Mutating an antibody Fv against a DUF222 protein

The target, a DUF222 domain-containing protein from Micromonosporaceae (possibly one domain of it): MTYLRGEALMPANVLHQPRVAFDAARTLVDVCAADDIFAWYGDQLAAVLGPSYQRDLLATRTELTRSQRVDIRNIETGKWRVKLEDVLRTRADIAERLHHLTQSATTRLARE

The starting Fv: VH: EVQLVQSGAEVKKPGASVKVSCKASGYTSIDYVMYWVRQAPGQGLEWIGEIFPSDGKANFNEKFKSRATLTVDTSTSTAYLELSSLRSEDTAVYYCARGWSRGYWGQGTLVTVSS VL: DIQMTQSPSSLSASVGDRVTITCKASQNILLALAWFQQKPGKAPKGLIYSGSILQSGVPSRFSGSGSGTDFTLTISSLQPEDFATYYCQQGFDYPYTFGQGTKVEIK

This is the structural model for those sequences.
């Protein structure tokens, strides 16, 4: 049993996967507007999920930049929530890593 | 500050292989992709491939896929490009670059292929 | 393969001039565009990635804009140290192709 907070990883079978996916999706959309950490996050995301997710990240940043919709952030968060829930259903082993990345990104966003 | 230091120049005959090293100094991390790029004399830049140190997965420009091997030794923070069945058109400076943004580049390794 | 076409192939400009270099992709690459500077005998240096994000330590006179297929690198006030060849590279799909380069000469 690893610790939930700080630098310890939580085992995948303790994490609530829909919550992990939702928290990661919200944080990811925030990162897309944070130029100082965007490249770092893209590298980490590829290490956790695979390099194809960097293309999806660029698509979200493009939509956040181009769209005139007031709810575009909610739309992109919803898309990522579904995408991440789907991947966690087949790759539950990465839930701890995704959770840790989300915590790290949240910390970096707060420093901005 | 991250620095990428590459191995020295190589002179090879056609048909031989070369192995170029790229050592990262400063922070050591398995979470950053390493890219390989080459530049023939007087010409532009050509992407060879990439390797993810976290799982050792590599992706290649199809042009090189049959002859190129990318590896990483995480204990020494060193990435390697091996190119086999060398031809004269493989004469180039070979560069490594780190991270999705490609913000850090090695100094380059000249590989000369001649009879 | 995605073709990246730079314009112009070369230019001459004076210190203080505004310089604009364009890069056109053969298909939509979203924001997956990086710019590099290379001086003779040296490795490339990253300037900009994701279309407009300035790399750490790069002077603010450099800027990038564009999305989709058309991208621009701008140097707002050319300095003597900006004499170099500039390359764009797409990072959207394999192989990650470069433009042919733009040589900037200082008068």

The site was mostly helical. VH Trp100 lay against target Phe38, Ala39, Gly42, Gln54, Leu57 and Leu58, while VL covered target Asp35, Arg55, Arg61 and their neighbours. Numbering is sequential along each chain; binder residues are marked VH or VL, and the rest are the target's. All structures and binding outcomes here were computed, and none was measured.

Round 1. VH D55N was paired with VL F92W. VH Asp55 had no steady contact, while VL Phe92 packed on Arg55 and hydrogen-bonded to it through its own backbone. The variant was predicted to bind far less strongly than the starting baseline. No reliable pose emerged, leaving the cause open.

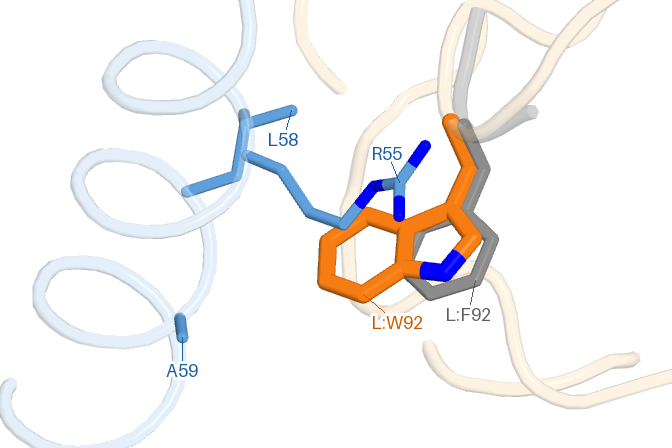
VL F92W overlaid on the baseline pose near Arg55, Leu58 and Ala59, with the old side chain gray, the new one orange and target residues blue. Dashes in these pictures mark polar contacts in a single prediction; the text follows the consensus of the predictions, so the two can differ.

Round 2. VH V33A was combined with VL F92W. VH Val33 grazed Asp43, and VL Phe92 lay on Arg55. Put simply, the pair was predicted to make the binder stick less tightly. Both new residues kept their predecessors' contacts, which left the drop unexplained.

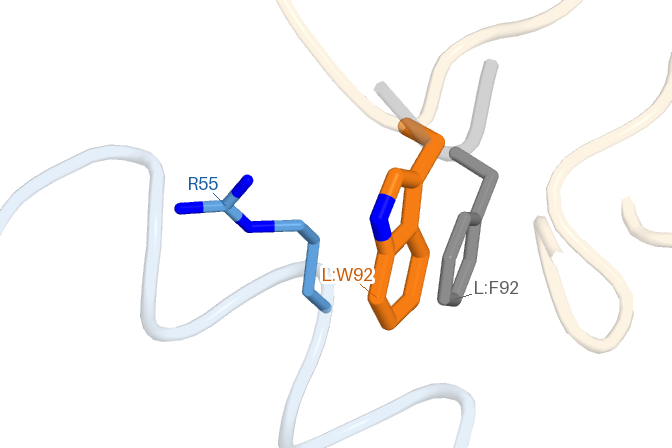
VL F92W beside target Arg55.

Round 3. The mutations were VH S29F, I30T, V33A and F52Y. VH Ser29 and Ile30 had no steady contacts, VH Val33 brushed Asp43, and VH Phe52 packed on Ala46 and Pro51. What they produced was tighter predicted binding, and all four entered the baseline. The backbones of VH Thr30 and Ala33 now hydrogen-bonded to Gln44 and Asp43, respectively. VH Tyr52 rested on Ala46 and Ala47, while VH Phe29 made no steady contact. Unmutated VH Asp31 traded packing on Gln44 for packing on Trp40 and gained a salt bridge with Arg108. CDR-H1 may have settled closer to the helix, though no single mutation could be credited.

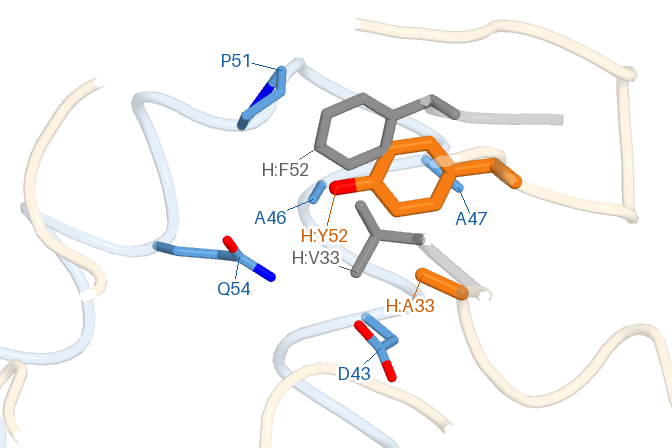
VH F52Y and V33A with target Asp43, Ala46, Ala47 and Pro51.

Round 4. VH T30S came with VL I53F. VH Thr30 bonded to Gln44 through its backbone, and VL Ile53 packed on Asp35, Phe38 and Arg61. This variant was predicted to bind less strongly than the baseline. Both positions kept their partners, VL Ala32 reached Leu58, and VL Ser50 hydrogen-bonded to Arg61, but VH Trp100 lost Leu57. The larger ring may have shifted the Fv at the expense of central packing.

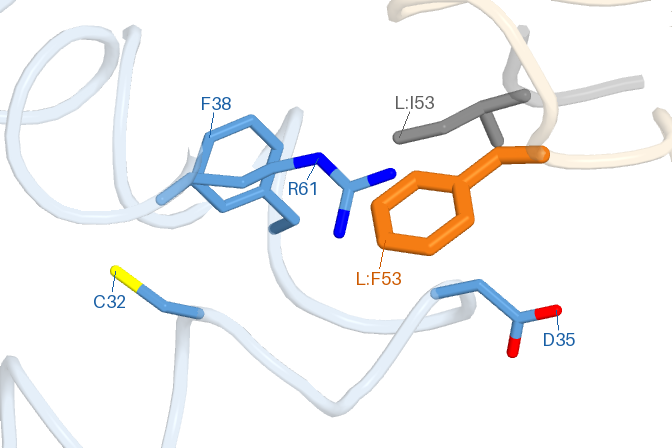
VL I53F among target Asp35, Phe38 and Arg61.

Round 5. VH D55G and N59G joined VL Y49N and F92Q. In the baseline, VH Asp55 formed a salt bridge with Arg97, VH Asn59 skimmed Pro51, and VL Phe92 lay on Arg55. VL Tyr49, a framework residue, packed on Phe38 and Ala39 and hydrogen-bonded to the backbones of Asp35 and Ala39. In the prediction, the binder stuck far less tightly. It could not be placed with confidence; removing two aromatic rings and a charge plausibly stripped away too much.

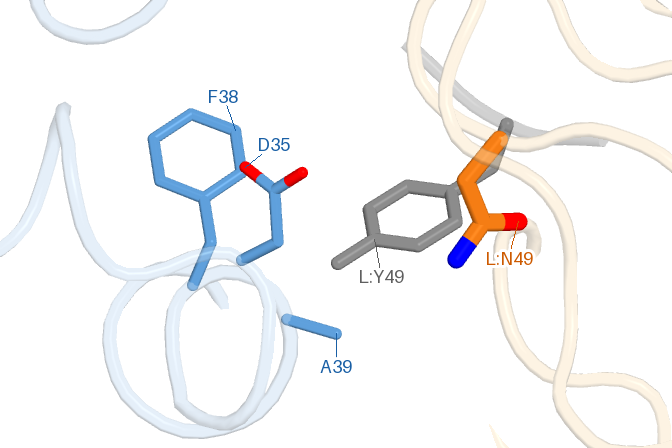
VL Y49N on the baseline pose, with target Asp35, Phe38 and Ala39.

Round 6. VH F29S was tried with VL I53F. VH Phe29 had no steady contact, and VL Ile53 sat against Asp35, Phe38 and Arg61. The computed result was much weaker binding. VL Phe53 extended to Ala33 and Ala34, and VL Leu30, Leu31 and Ala32 gained packing, yet VH Trp100 lost Gly42 and Leu57. As in round 4, extra VL contact seemed a poor trade for central packing. VH Phe29 may also have been supporting its loop from within.

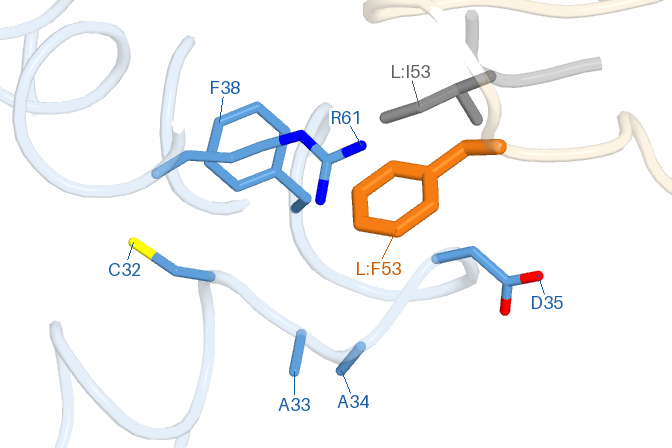
VL I53F with target Ala33, Ala34, Asp35, Phe38 and Arg61.

Round 7. VH W100R accompanied VL F92E. VH Trp100 packed on Phe38, Gly42, Gln54, Leu57 and Leu58, with a backbone bond to Asp43; VL Phe92 rested on Arg55. The variant was expected to bind much less strongly, and its position was uncertain. Glutamate beside an arginine looked attractive on paper, but putting a charge into the largely nonpolar tryptophan site was likely costly.

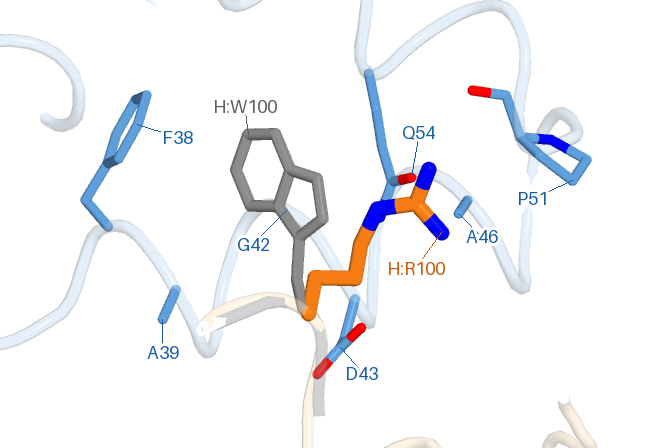
VH W100R superimposed on the baseline pose near target Phe38, Gly42, Asp43 and Gln54.

Round 8. The pair was VH A33H and VL S50E. The backbone of VH Ala33 bonded to Asp43, and VL Ser50 lightly touched Phe38, Leu58 and Arg61. Together the mutations were expected to make the binder stick far less tightly. With no dependable pose, crowding was only a guess: both replaced small side chains close to the target.

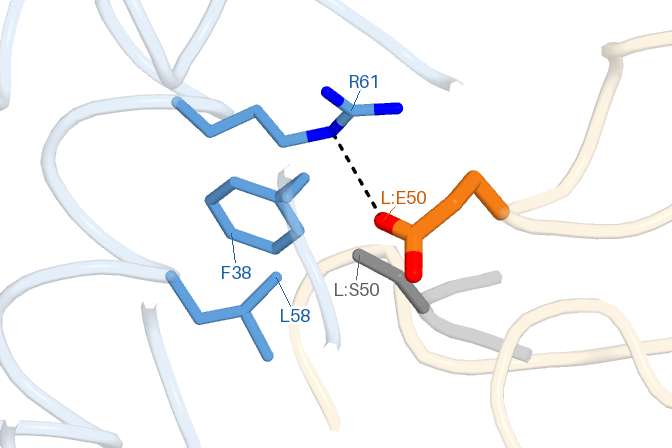
VL S50E near target Phe38, Leu58 and Arg61.

Round 9. VH Y32P, S54N and N59Y went in with VL Y49M. VH Tyr32 packed on Trp40 and Asp43, VH Ser54 grazed Ala47 and Arg97, and VH Asn59 grazed Pro51. VL Tyr49 held the stretch from Asp35 to Ala39. The mutations produced far weaker predicted binding, without a convincing complex. Proline could have distorted CDR-H1, and methionine lacked the tyrosine's hydrogen-bonding hydroxyl.

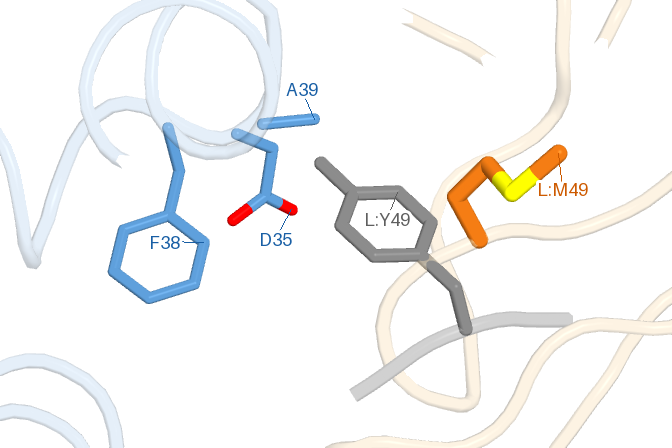
VL Y49M beside target Asp35, Phe38 and Ala39.

Round 10. The mutations were VH D31T and G99D. VH Asp31 packed on Trp40, bonded to Gln44 through its backbone and paired with Arg108; VH Gly99 just reached Asp43. This variant was computed to bind far less strongly. Its pose was unresolved, but the charges suggested a reason: an acid was removed beside Arg108 and another added near Asp43.

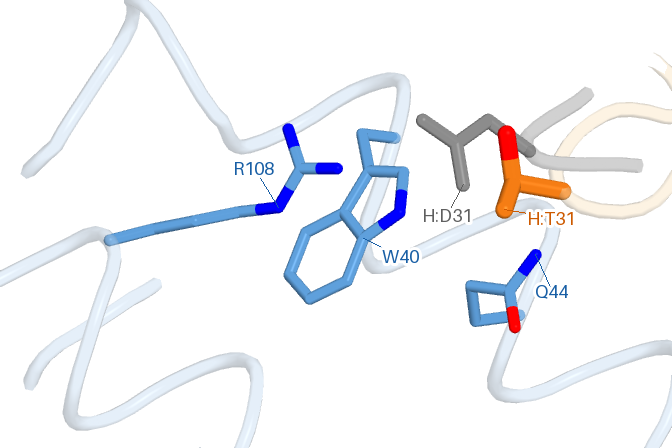
VH D31T laid onto the baseline pose, with target Trp40, Gln44 and Arg108.

Round 11. VH D31N was combined with VL I53Q. VH Asp31 contacted Trp40, Gln44 and Arg108, and VL Ile53 contacted Asp35, Phe38 and Arg61. As modelled, the binder stuck much less tightly and found no clear placement. Asparagine kept aspartate's shape but could not form the salt bridge, while glutamine brought a polar group to Phe38. Either might have mattered.

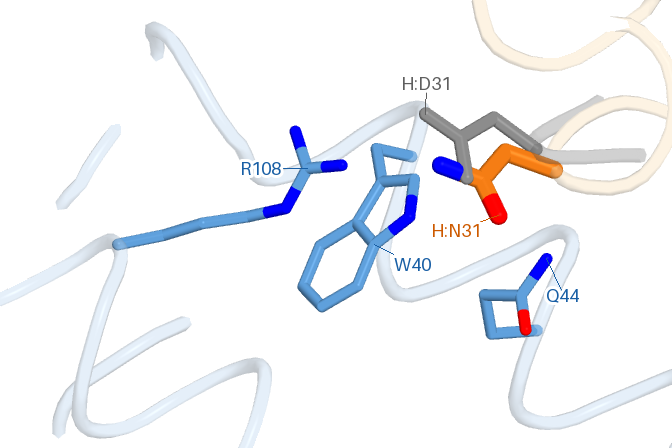
VH D31N overlaid on the baseline pose beside target Trp40, Gln44 and Arg108.

Round 12. VH S101G came with VL L30F, S50R and F92Y. VH Ser101 brushed Ala39, VL Leu30 packed on Ala59, VL Ser50 skimmed Phe38, Leu58 and Arg61, and VL Phe92 lay on Arg55. The predicted effect was far weaker binding, with no trustworthy structure. One suspect was the new arginine, bulky and positive right beside Arg61.

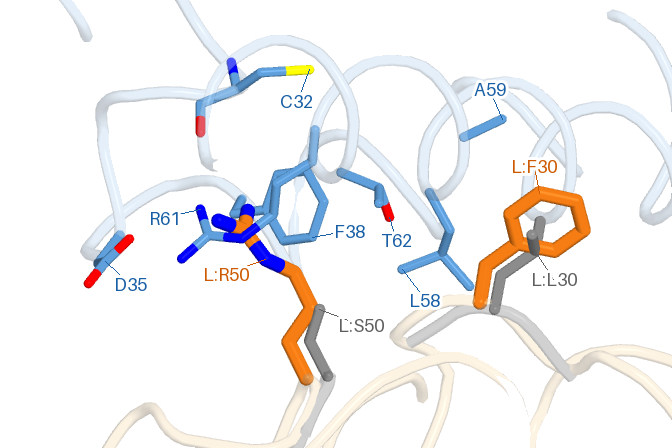
VL S50R and L30F on the baseline pose, near target Phe38, Leu58, Ala59 and Arg61.

Round 13. VH Y32H and W100R joined VL I53T and Y94H. VH Tyr32 touched Trp40 and Asp43, VH Trp100 filled the space between Phe38 and Leu58, VL Ile53 met Asp35, Phe38 and Arg61, and VL Tyr94 packed on Pro51. The variant was predicted to bind much less strongly. No firm pose resulted, perhaps because all four packing residues became more polar.

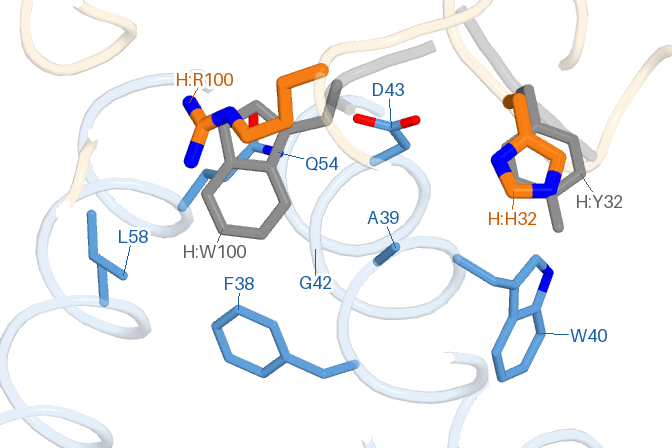
VH W100R and Y32H with target Phe38, Trp40, Asp43 and Leu58.

Round 14. VH D55N and VL F92W returned, now on the round 3 baseline. Here VH Asp55 paired with Arg97, and VL Phe92 still lay on Arg55. This time the mutations were predicted to make the binder stick more tightly, and both were carried forward. VH Asn55 gave up the salt bridge and hydrogen-bonded to the backbone of Ala47, as an amide can. VL Trp92 kept the packing and backbone bond to Arg55, offering it a broader ring. The reversal from round 1 suggested that the pair depended on the reworked VH loops.

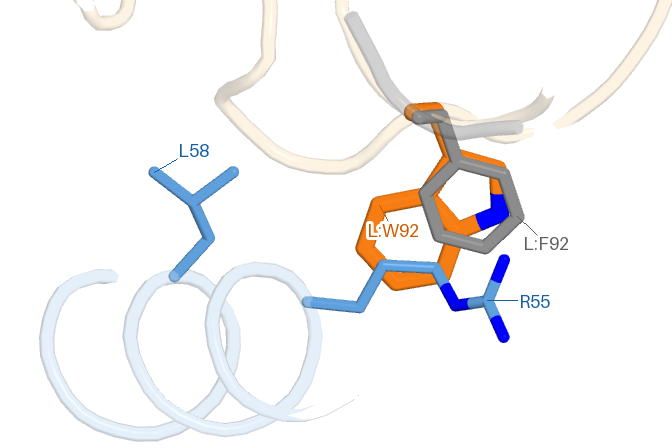
VL F92W with target Arg55 and Leu58.

Round 15. VH Y32F and G99L accompanied VL Y49T and D93N. VH Tyr32 packed on Trp40, VH Gly99 grazed Asp43, VL Tyr49 held Asp35, Phe38 and Ala39, and VL Asp93 formed a salt bridge with Arg55. The set produced much weaker computed binding than the new baseline, and no credible pose. Lost VL anchors or crowding by the leucine could have been responsible.

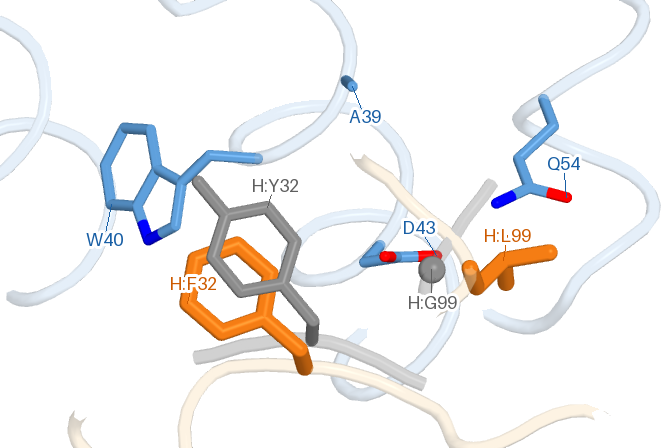
VH Y32F and G99L superimposed on the baseline pose near target Trp40 and Asp43.

Round 16. VH D31Y and Y52N went in with VL S50F and W92Q. VH Asp31 engaged Trp40, Gln44 and Arg108, and VH Tyr52 covered Ala46 and Ala47. VL Ser50 brushed Phe38, Leu58 and Arg61, and VL Trp92 lay on Arg55. This variant was predicted to bind far less strongly. Its placement was doubtful; presumably the new rings could not make up for losing a salt bridge and two established aromatics.

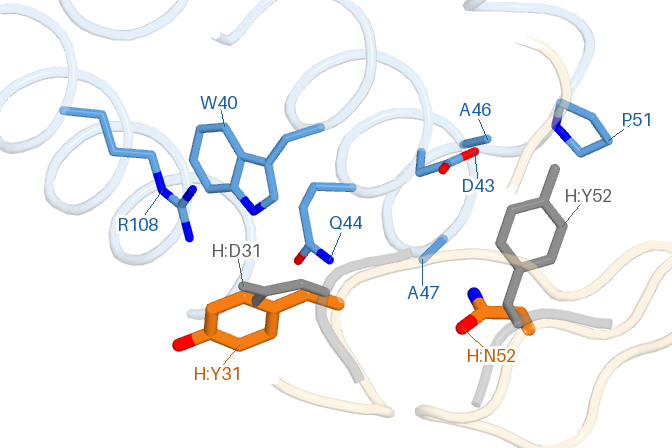
VH D31Y and Y52N on the baseline pose, with target Trp40, Ala46, Ala47 and Arg108.

Round 17. The pair was VH Y52L and S101Y. VH Tyr52 packed on Ala46 and Ala47, while VH Ser101 only skimmed Ala39. The binder was expected to stick much less tightly, and the model settled on no reliable arrangement. Leucine may have covered the alanines poorly, or the new tyrosine may have lacked room.

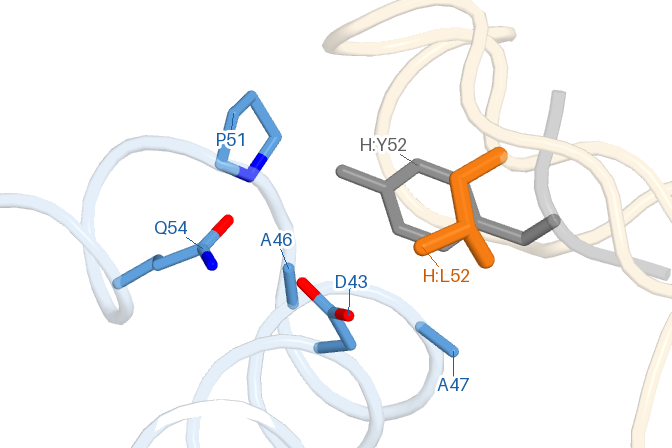
VH Y52L near target Ala46, Ala47 and Pro51.

Round 18. VH D31Y and A33V were combined with VL I53K and W92F. VH Asp31 contacted Trp40, Gln44 and Arg108, VH Ala33 bonded to Asp43, VL Ile53 packed on Asp35, Phe38 and Arg61, and VL Trp92 on Arg55. The outcome was far weaker predicted binding, with the pose undetermined. Besides two reversions, the set removed the acid facing Arg108 and put lysine near Arg61, both plausible penalties.

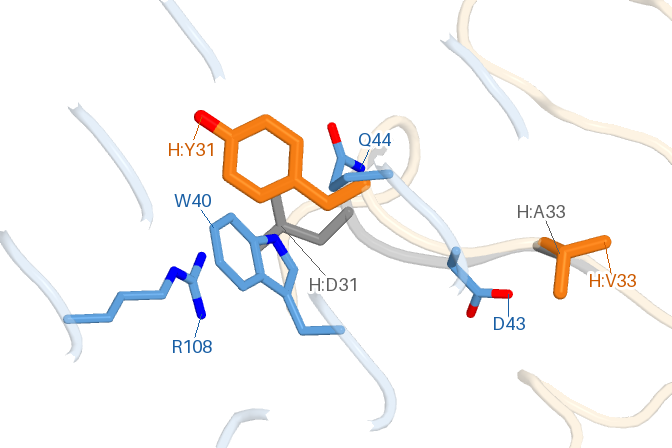
VH D31Y and A33V overlaid on the baseline pose near target Trp40, Asp43, Gln44 and Arg108.

The best design was the round 14 baseline, carrying VH S29F, I30T, V33A, F52Y and D55N with VL F92W. Its interface was confidently modelled, and it was predicted to bind far more strongly than the start.

Its sequences: VH: EVQLVQSGAEVKKPGASVKVSCKASGYTFTDYAMYWVRQAPGQGLEWIGEIYPSNGKANFNEKFKSRATLTVDTSTSTAYLELSSLRSEDTAVYYCARGWSRGYWGQGTLVTVSS VL: DIQMTQSPSSLSASVGDRVTITCKASQNILLALAWFQQKPGKAPKGLIYSGSILQSGVPSRFSGSGSGTDFTLTISSLQPEDFATYYCQQGWDYPYTFGQGTKVEIK

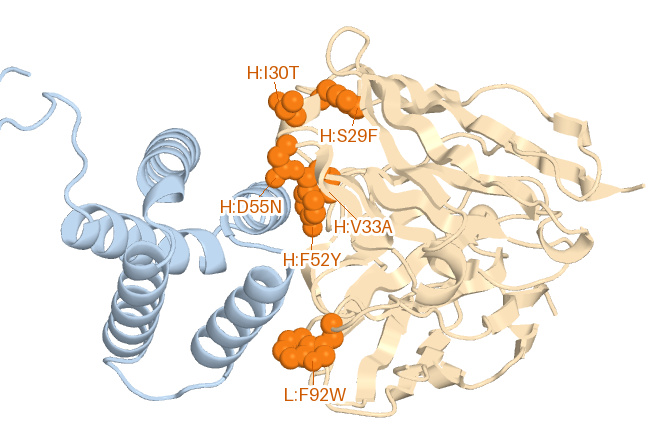
The final complex, with the target pale blue, the binder pale orange and side chains that differ from the start as orange spheres.

Every mutation was tested in company, so the preferences at single positions are inferences. The predictions favored VH Trp100 seated among Phe38, Gly42, Gln54, Leu57 and Leu58, surrounded by other packing residues: VH Tyr32 on Trp40, VH Tyr52 on Ala46 and Ala47, VL Tyr49 and Ile53 on Phe38, VL Leu30 on Ala59, VL Leu31 on Arg61 and Thr62, and VL Trp92 on Arg55. They also favored acids at VH 31 and VL 93, facing Arg108 and Arg55. Backbone bonds from VH Thr30 and Ala33, with VH Phe29 nearby, and an amide at VH 55 completed the preferred interface.

They disfavored variants that put arginine at VH 100, neutralized VH Asp31, replaced VL Tyr49 or Ile53, or enlarged the small residues at VH 33, VH 99, VH 101 and VL 50. Extra contacts at the edge were no advantage when the central tryptophan lost some of its packing.